User: The target is ribosomal RNA small subunit methyltransferase G from Helicobacter, possibly just one domain of it, and the binder is a 91-residue minibinder.

Target sequence: MLPEVCYKHFTIFGDELLKWNKIHNLTGASSIESVMENIFDSLYPLRFIDDFTSCMDIGSGGGFPAIPLAIAKPQSHFILIEPRNKRSCFLQNIIIQLELNNVQVRPIRIQDVPIAEVNNLDLITSRALMDAKELISLSRKFLKSEGYFLLYKGTRFRQETPSMSIEECFTRENRIYYYKHSRDL

Starting binder: MKRVKTKIYKVPVQKPNGEKRIVKLKLRSLKDITIAQFMKMAKKKLKEKGYKATSTDLAQAILKHAFGSDPEDEYSDDDDVDAEMEVIEVN

Structure prediction before any mutation:
């Protein structure tokens, strides 16, 4: 159950994203309806995933899924990997404005994340366009052996990765949420 | 077998005279509907009653229903409805 303040924070985040999008084209979202759909999409896996205390989000973009998740999970710590300067500046602005003490932004590529500084994570999330196998290969080393990937994919994901277990895929509309235990890789 | 599910959403609205209140939107459907479909139906039904609601308030109602403390959901075996929505005024 989410506290009432979370819904105010979702609204502030969405409004700021729309303002920045008018100037910087950070995402394709141009309406509050689209932003709210993306917030719902980001939060939906909370219905079926295990609790977690540490998360790295790869290719955070305009903040999906990481910012909605961080608002909803203030006791969990989030590391956002976003190399594009305008996107990472936006994320930092949101973190400051919402006082999200549980979030840090690293303006680097996933390939450049030092294992000495980031490791032993419970969860890795991504909505990036990168191929799932490539993303897993680059980032698996940061997870605990009992940790999970949570990848936000489109409907063509099954065609790209036909060996993926149906039991690890959760669907809603045109979204596939791939929830994969690190040990089963 | 999919059963008809009744979902209740609490929505802040504004009357034509500017007065603000909370109404309940009762949605009966066999399938989950998209946020876009919900907003389209809700705006239409609220307008028929002379109410206005912002897209933000409608989206928040969906989020509060999905992740909030107090969903008033029910199931029935009535399968003669694809999707319908009704406004319920609450004192």
């Amino acid at each position: 159950m989410l506290p009432e303040v979370c819904y105010k924070h979702f609204t502030i985040f969405g409004d700021e994203l729309l303002k920045w999008n008018k100037i910087h084209n950070l995402t394709g979202a141009s309406s509050i309806e689209s932003v709210m759909e993306n917030i719902f999409d980001s939060l939906y896996p909370l219905r079926f995933i295990d609790d977690f205390t540490s998360c790295m989000d790869i290719g955070s973009g305009g903040g999906f899924p990481a910012i909605p998740l961080a608002i909803a999970k203030p006791q969990s710590h989030f590391i956002l990997i976003e190399p594009r300067n305008k996107r990472s500046c936006f994320l930092q602005n949101i973190i400051i404005q919402l006082e999200l003490n549980n979030v840090q932004v690293r303006p680097i590529r996933i390939q450049d994340v030092p294992i000495a500084e980031v490791n032993n994570l419970d969860l890795i999330t991504s909505r990036a366009l990168m191929d799932a196998k490539e993303l897993i290969s680059l980032s698996r080393k940061f997870l605990k052996s009992e940790g999970y990937f949570l990848l936000y994919k489109g409907t063509r994901f099954r065609q790209e990765t036909p060996s993926m277990s149906i039991e690890e895929c959760f669907t809603r509309e045109n979204r596939i949420y791939y929830y994969k235990h690190s040990r089963d890789l | 077998m999919k059963r008809v599910k009744t979902k209740i959403y609490k929505v802040p609205v504004q009357k034509p005279n500017g007065e603000k209140r909370i109404v309940k939107l009762k949605l009966r459907s066999l399938k989950d509907i998209t946020i876009a479909q919900f907003m389209k139906m809700a705006k239409k039904k609220l307008k028929e009653k002379g109410y206005k609601a912002t897209s933000t308030d409608l989206a928040q109602a969906i989020l509060k229903h999905a992740f909030g403390s107090d969903p008033e959901d029910e199931y029935s075996d009535d399968d003669d409805v694809d999707a319908e929505m009704e406004v319920i005024e609450v004192n």

What is the site like?

Reply: Every structure and binding outcome here comes from computational prediction, not measurement. The site is mostly helical and lies near the target's N-terminus. It offers nonpolar and aromatic side chains, including Leu2, Tyr7, Met36, Phe40, Leu43 and Tyr44, alongside the charged Glu4, Glu33, Glu37 and Arg47. The binder's first helix lies by the target's Glu33 and Glu37, and its second covers much of the rest.

User: Call the best design so far the template. With leucine in place of the binder's Gln60, where does the design stand relative to the start?

Reply: Far ahead in predicted binding. Gln60, on the second helix, hydrogen-bonds to the target's Thr11 and the backbone of its Tyr7. Leucine gives up those bonds and rests against Tyr7, which suggests that nonpolar packing is worth more here than polar bonds that compete with water. This design becomes the template.

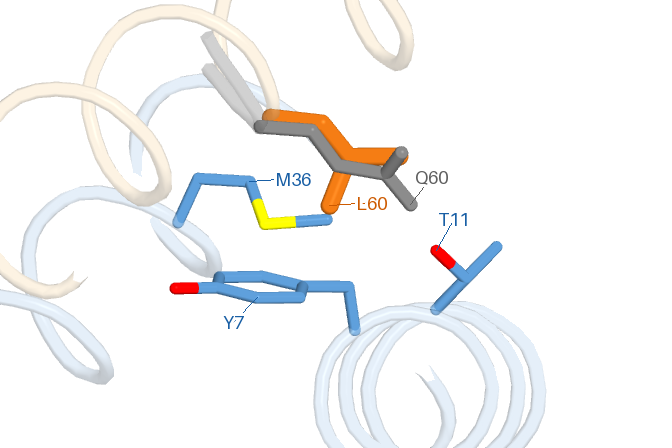
Leucine in place of Gln60 beside the target's Tyr7, Thr11 and Met36, with the old side chain gray, the new one orange and target residues blue. Dashes in these pictures mark polar contacts in a single prediction; the text goes by what most predictions agree on, which may be fewer bonds.

User: Do serine in place of Val4 and tyrosine in place of Ile62 weaken or strengthen the binder's association with the target?

Reply: They are predicted to strengthen it. Binder position 4, in a loop, has no lasting target contact either way. On the second helix, Tyr62 lies against the target's Phe40 as isoleucine did, while the binder's Ile35 shifts from Phe40 to the target's Met36. Pairing aromatic rings may help, but neither swap is tested alone. Both enter the template.

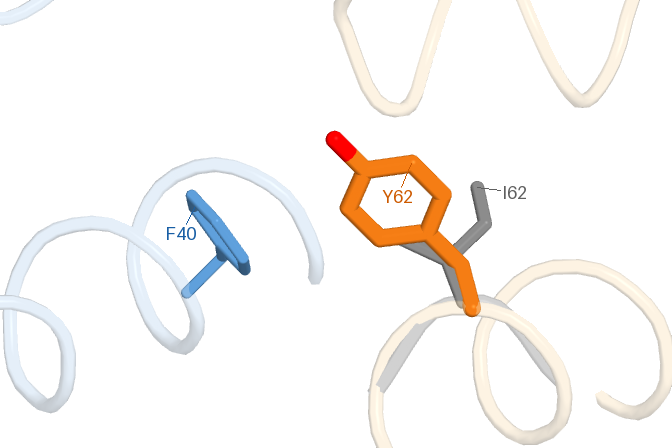
Tyrosine in place of Ile62, with the target's Phe40.

User: Is leucine in place of the binder's Ile35 good or bad news for binding?

Reply: Neutral news, by the prediction. Both side chains reach from the first helix to the target's Met36 and Glu37. They match in size and greasiness, and the different branching seems to matter little. The template keeps isoleucine.

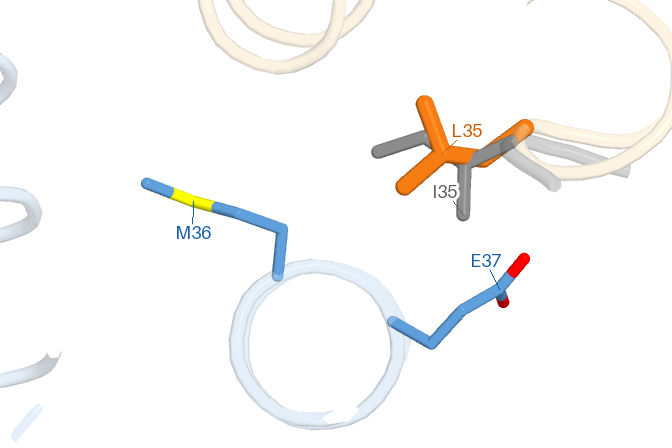
Leucine in place of Ile35, with the target's Met36 and Glu37.

User: Do methionine in place of Ala59 and lysine in place of Leu60, both on the binder's second helix, strengthen or weaken the complex?

Reply: They weaken the modelled complex greatly. Methionine touches the target's Met36, as alanine did. Lysine stays against the target's Tyr7 and adds a salt bridge to its Glu4. The binder's Phe67 gains contact with the target's Arg47 but loses its backbone hydrogen bond to Leu2. Crowding at 59 or a charge at 60 could outweigh the new bridge. Neither swap is kept.

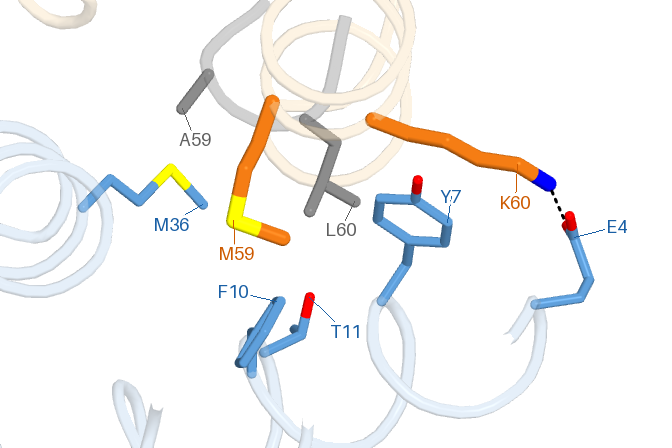
Lysine in place of Leu60 and methionine in place of Ala59, with target residues including Glu4, Tyr7 and Met36.

User: With lysine in place of its Arg3, does the binder hold the target more tightly or more loosely?

Reply: Neither; it is expected to bind about as well. The swap preserves a positive charge in a loop, and neither residue has a steady hold on the target. Arginine stays.

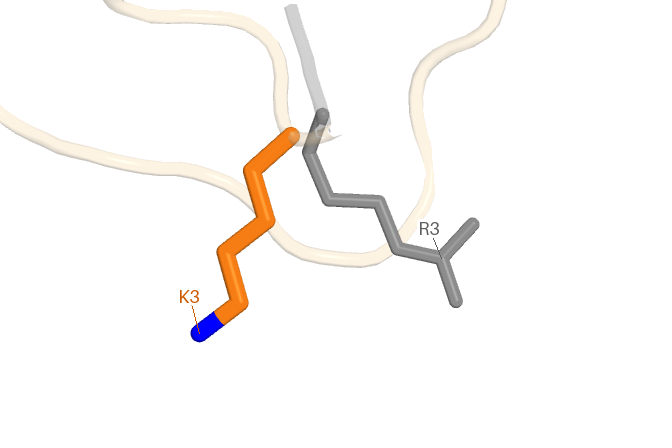
Lysine in place of Arg3, with no target residue near enough to draw.

User: Where does a binder with tyrosine in place of both Lys64 and Ser69 stand against the template?

Reply: Far behind in computed binding. Lys64, on the second helix, forms a salt bridge with the target's Glu4 and leans on its Tyr7. Tyrosine touches both and hydrogen-bonds to Glu4, but cannot pair charges with it. Binder loop position 69 meets the target's Met1 before and after. Losing the bridge is a plausible cost, though bulk at either position could contribute. The template is unchanged.

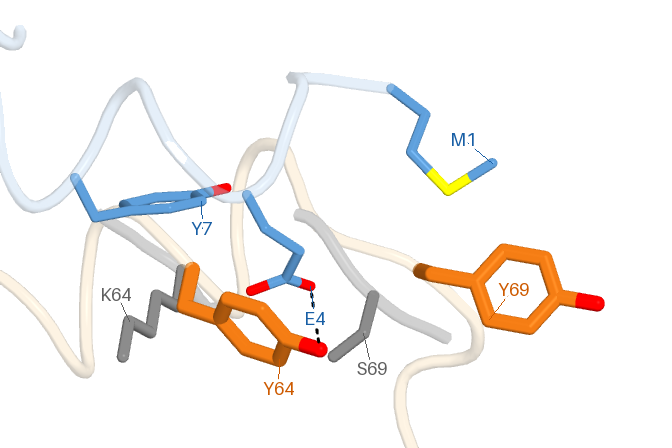
Tyrosine in place of Lys64 and of Ser69, with the target's Met1, Glu4 and Tyr7.

User: Does tryptophan in place of the binder's Phe67 weaken or strengthen the association?

Reply: It weakens the predicted association sharply. Phe67, on the second helix, nestles among the target's Leu2, Phe40, Leu43 and Tyr44, and its backbone hydrogen-bonds to that of Leu2. Tryptophan reaches the target's Leu46 and Arg47 but loses Phe40 and the backbone bond. The larger ring probably cannot settle into the same space, so phenylalanine stays.

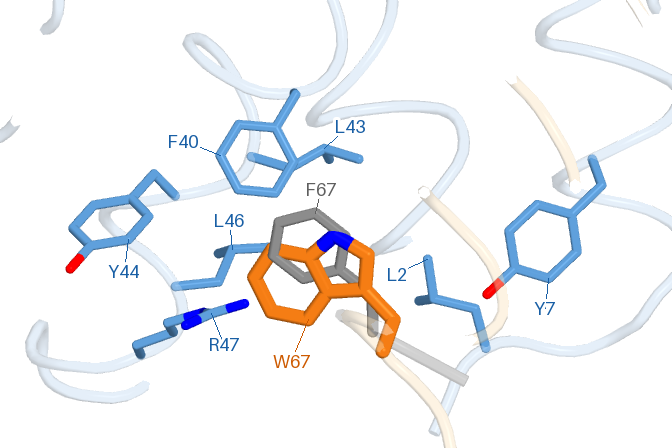
Tryptophan in place of Phe67, with target residues including Leu2, Phe40, Leu43, Tyr44, Leu46 and Arg47.

User: Are phenylalanine in place of Tyr62 and tyrosine in place of Leu63 good or bad news for the binder?

Reply: Bad news: predicted binding suffers. Binder position 62 still meets the target's Phe40. Next to it, Leu63 touches the target's Tyr7 and Phe40; tyrosine keeps those, adds Phe10, Met36 and Ile39, and hydrogen-bonds to the Met36 backbone. The binder's Phe67 also gains the target's Arg47, while the binder's Ile35 loses Met36. The added contacts do not explain the decline, which might reflect crowding at 63 or the missing hydroxyl at 62. Both swaps are dropped.

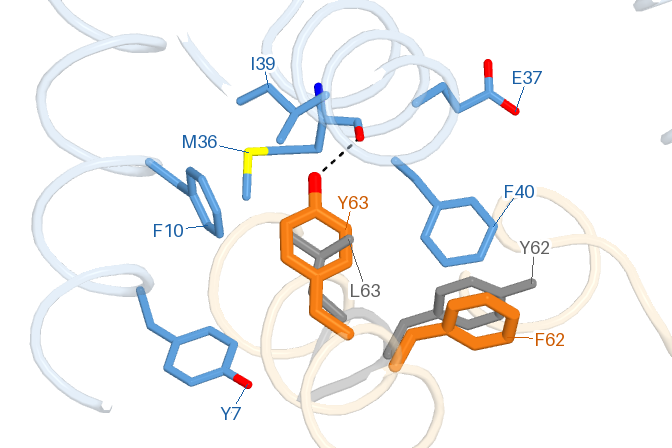
Tyrosine in place of Leu63 and phenylalanine in place of Tyr62, with target residues including Tyr7, Phe10, Met36, Ile39 and Phe40.

User: Do lysine in place of the binder's Ile35 and glutamate in place of its Leu63 strengthen or weaken the complex?

Reply: They are computed to weaken it severely. In the template, Ile35 covers the target's Met36 and Glu37, and Leu63 covers its Tyr7 and Phe40. The new design cannot be placed reliably on the target, so its contacts are unknown. Burying charges where nonpolar side chains sat is probably costly, although the two effects cannot be separated. The template stands.

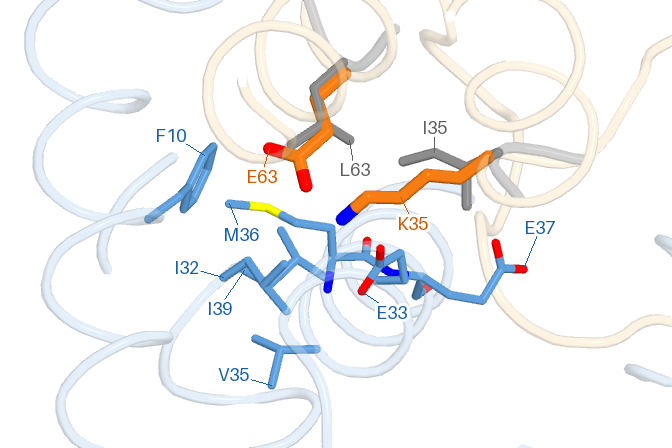
Glutamate in place of Leu63 and lysine in place of Ile35, laid onto the earlier design's pose, with target residues including Phe10, Glu33, Met36 and Glu37.

User: With isoleucine in place of its Asp70, does the binder bind more tightly or more loosely?

Reply: Neither; its modelled binding is about the same. This loop position has no consistent target contact with either residue, which may be why even removing a charge matters so little. Aspartate remains.

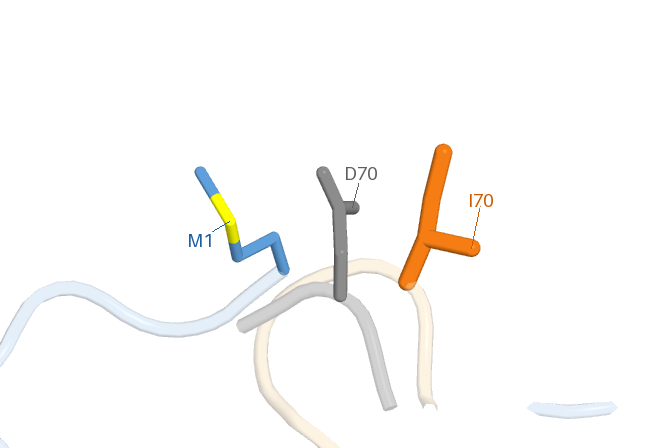
Isoleucine in place of Asp70, with the target's Met1.

User: Where does lysine in place of the binder's Thr34 leave the design relative to the template?

Reply: Level with it in predicted binding. Thr34, in the loop before the first helix, touches the target's Glu173. Lysine keeps that contact and adds a salt bridge, whose benefit may be offset by shedding water and restraining a flexible side chain. The swap is not carried forward.

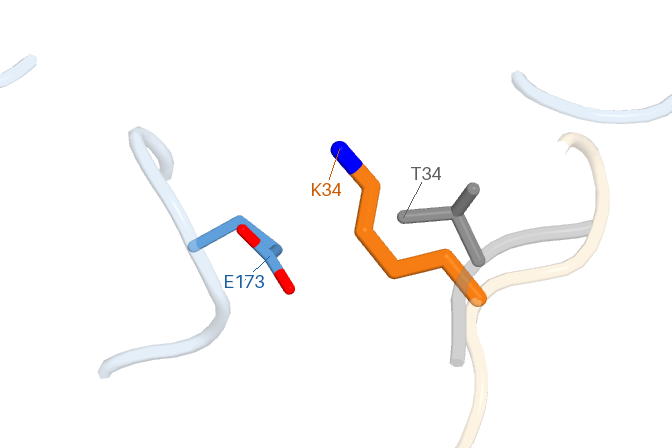
Lysine in place of Thr34, with the target's Glu173.

User: Do glycine in place of Tyr62 and tyrosine in place of Lys64 weaken or strengthen the binder's association?

Reply: They are expected to weaken it greatly. The template's Tyr62 rests on the target's Phe40, and its Lys64 engages the target's Glu4 and Tyr7. No trustworthy bound arrangement emerges for the new design. Glycine removes a ring and tends to loosen helices, while tyrosine removes a charge, so either could be responsible. Neither is kept.

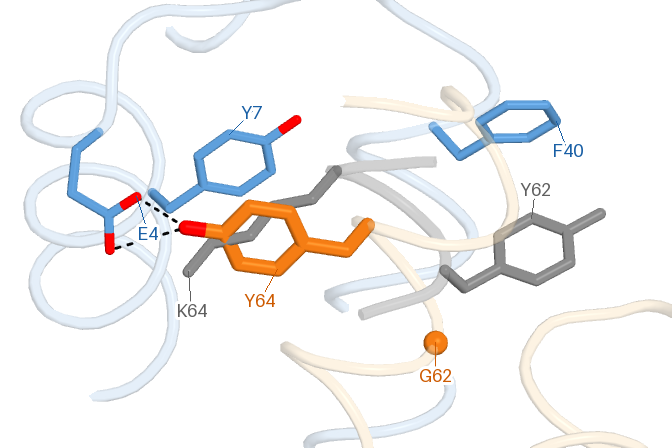
Tyrosine in place of Lys64 and glycine in place of Tyr62, with the target's Glu4, Tyr7 and Phe40.

User: Is tyrosine in place of the binder's Leu60 good or bad news?

Reply: Bad news: computed binding falls a long way. Both residues lie against the target's Tyr7, so the contacts alone do not explain it. Taken with the glutamine result, it suggests that this spot suits a moderately sized aliphatic side chain better than a polar one or a bulky ring. Leucine stays.

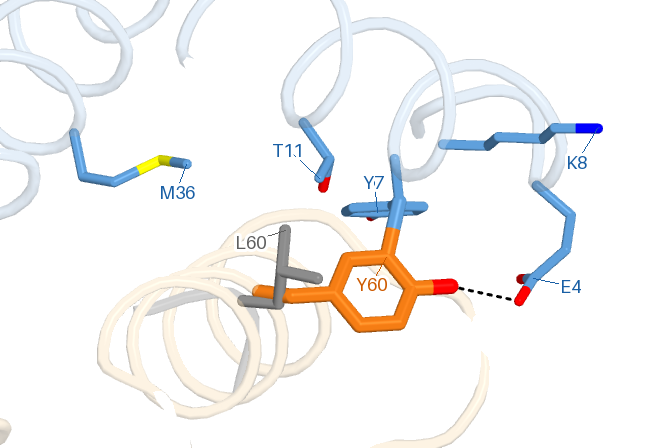
Tyrosine in place of Leu60, with the target's Glu4, Tyr7, Lys8, Thr11 and Met36.

User: Does valine in place of the binder's Met39 strengthen or weaken the complex?

Reply: It strengthens the predicted complex. Either residue touches the target's Glu33 from the first helix, but contacts shift elsewhere. The binder's Ile35 gains the target's Glu33 and a backbone hydrogen bond to Glu37, and the binder's Leu63 reaches the target's Met36. Meanwhile, binder Thr34 leaves target Glu173, and binder Lys43 loses its salt bridge to Glu33. The shorter side chain may let the helices seat more snugly. This design becomes the template.

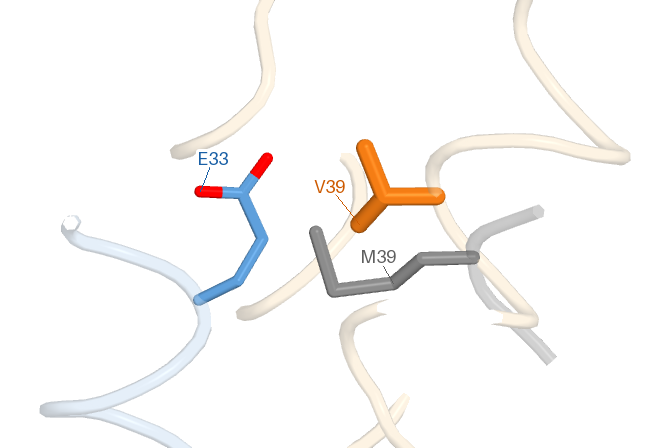
Valine in place of Met39, with the target's Glu33.

User: With lysine in place of its Leu60 and alanine in place of its Gly68, does the binder hold on more tightly or more loosely?

Reply: More loosely, according to the prediction. In this template Leu60 sits against the target's Tyr7 and Met36, whereas lysine only grazes those and Thr11. The binder's loop residue Gly68 brushes the target's Met1 and Tyr7, while alanine makes no lasting contact. The backbone bond between binder Phe67 and target Leu2 disappears, as in the other Lys60 design. That casts suspicion on lysine, though it never appears alone. Neither swap is kept.

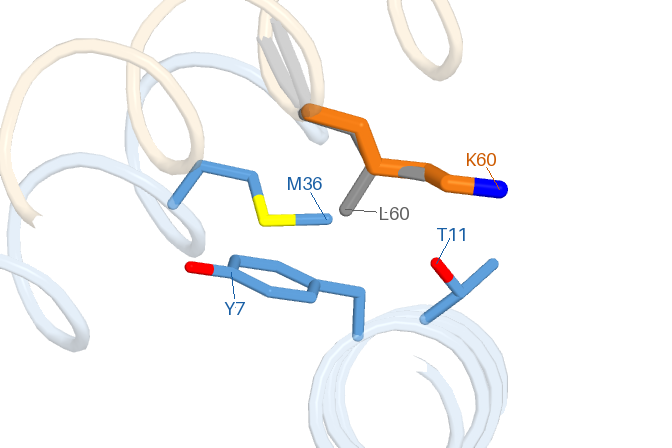
Lysine in place of Leu60, with the target's Tyr7, Thr11 and Met36.

User: Which design is best overall?

Reply: The one with serine in place of Val4, valine in place of Met39, leucine in place of Gln60 and tyrosine in place of Ile62. It is predicted to bind far better than the start, and its interface is modelled with confidence.

Its sequence: MKRSKTKIYKVPVQKPNGEKRIVKLKLRSLKDITIAQFVKMAKKKLKEKGYKATSTDLALAYLKHAFGSDPEDEYSDDDDVDAEMEVIEVN

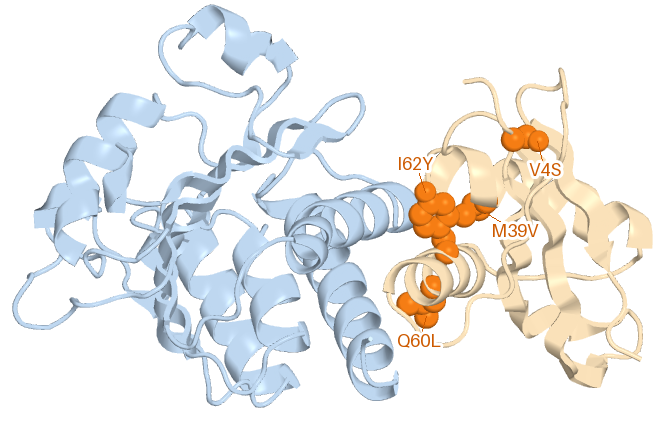
The whole final complex, with the target pale blue, the binder pale orange and the side chains that differ from the start as orange spheres.

User: What does this target want from a binder?

Reply: The predictions favor a second helix with a closely fitted, largely nonpolar face. Its Leu60 and Leu63 cover the target's Tyr7 and Met36, and its Tyr62, Leu63, Ala66 and Phe67 gather around the target's Phe40. Single swaps give the clearest support to leucine at 60 and phenylalanine at 67, the latter also bonding through its backbone to the target's Leu2. Paired swaps lend less certain support to a small Ala59, an aromatic Tyr62, an aliphatic Leu63 and a positive Lys64 facing the target's Glu4.

On the first helix, they favor isoleucine or leucine at 35 and a compact valine at 39. The swaps tried at binder loop positions 3, 34 and 70 make little difference.

They disfavor larger rings at 60 and 67, along with designs that put charges on the nonpolar face, glycine at 62 or tyrosine at 63 or 64. An extra salt bridge or a wider spread of contacts does not by itself improve predicted binding, which seems to depend more on side chains that fit the space.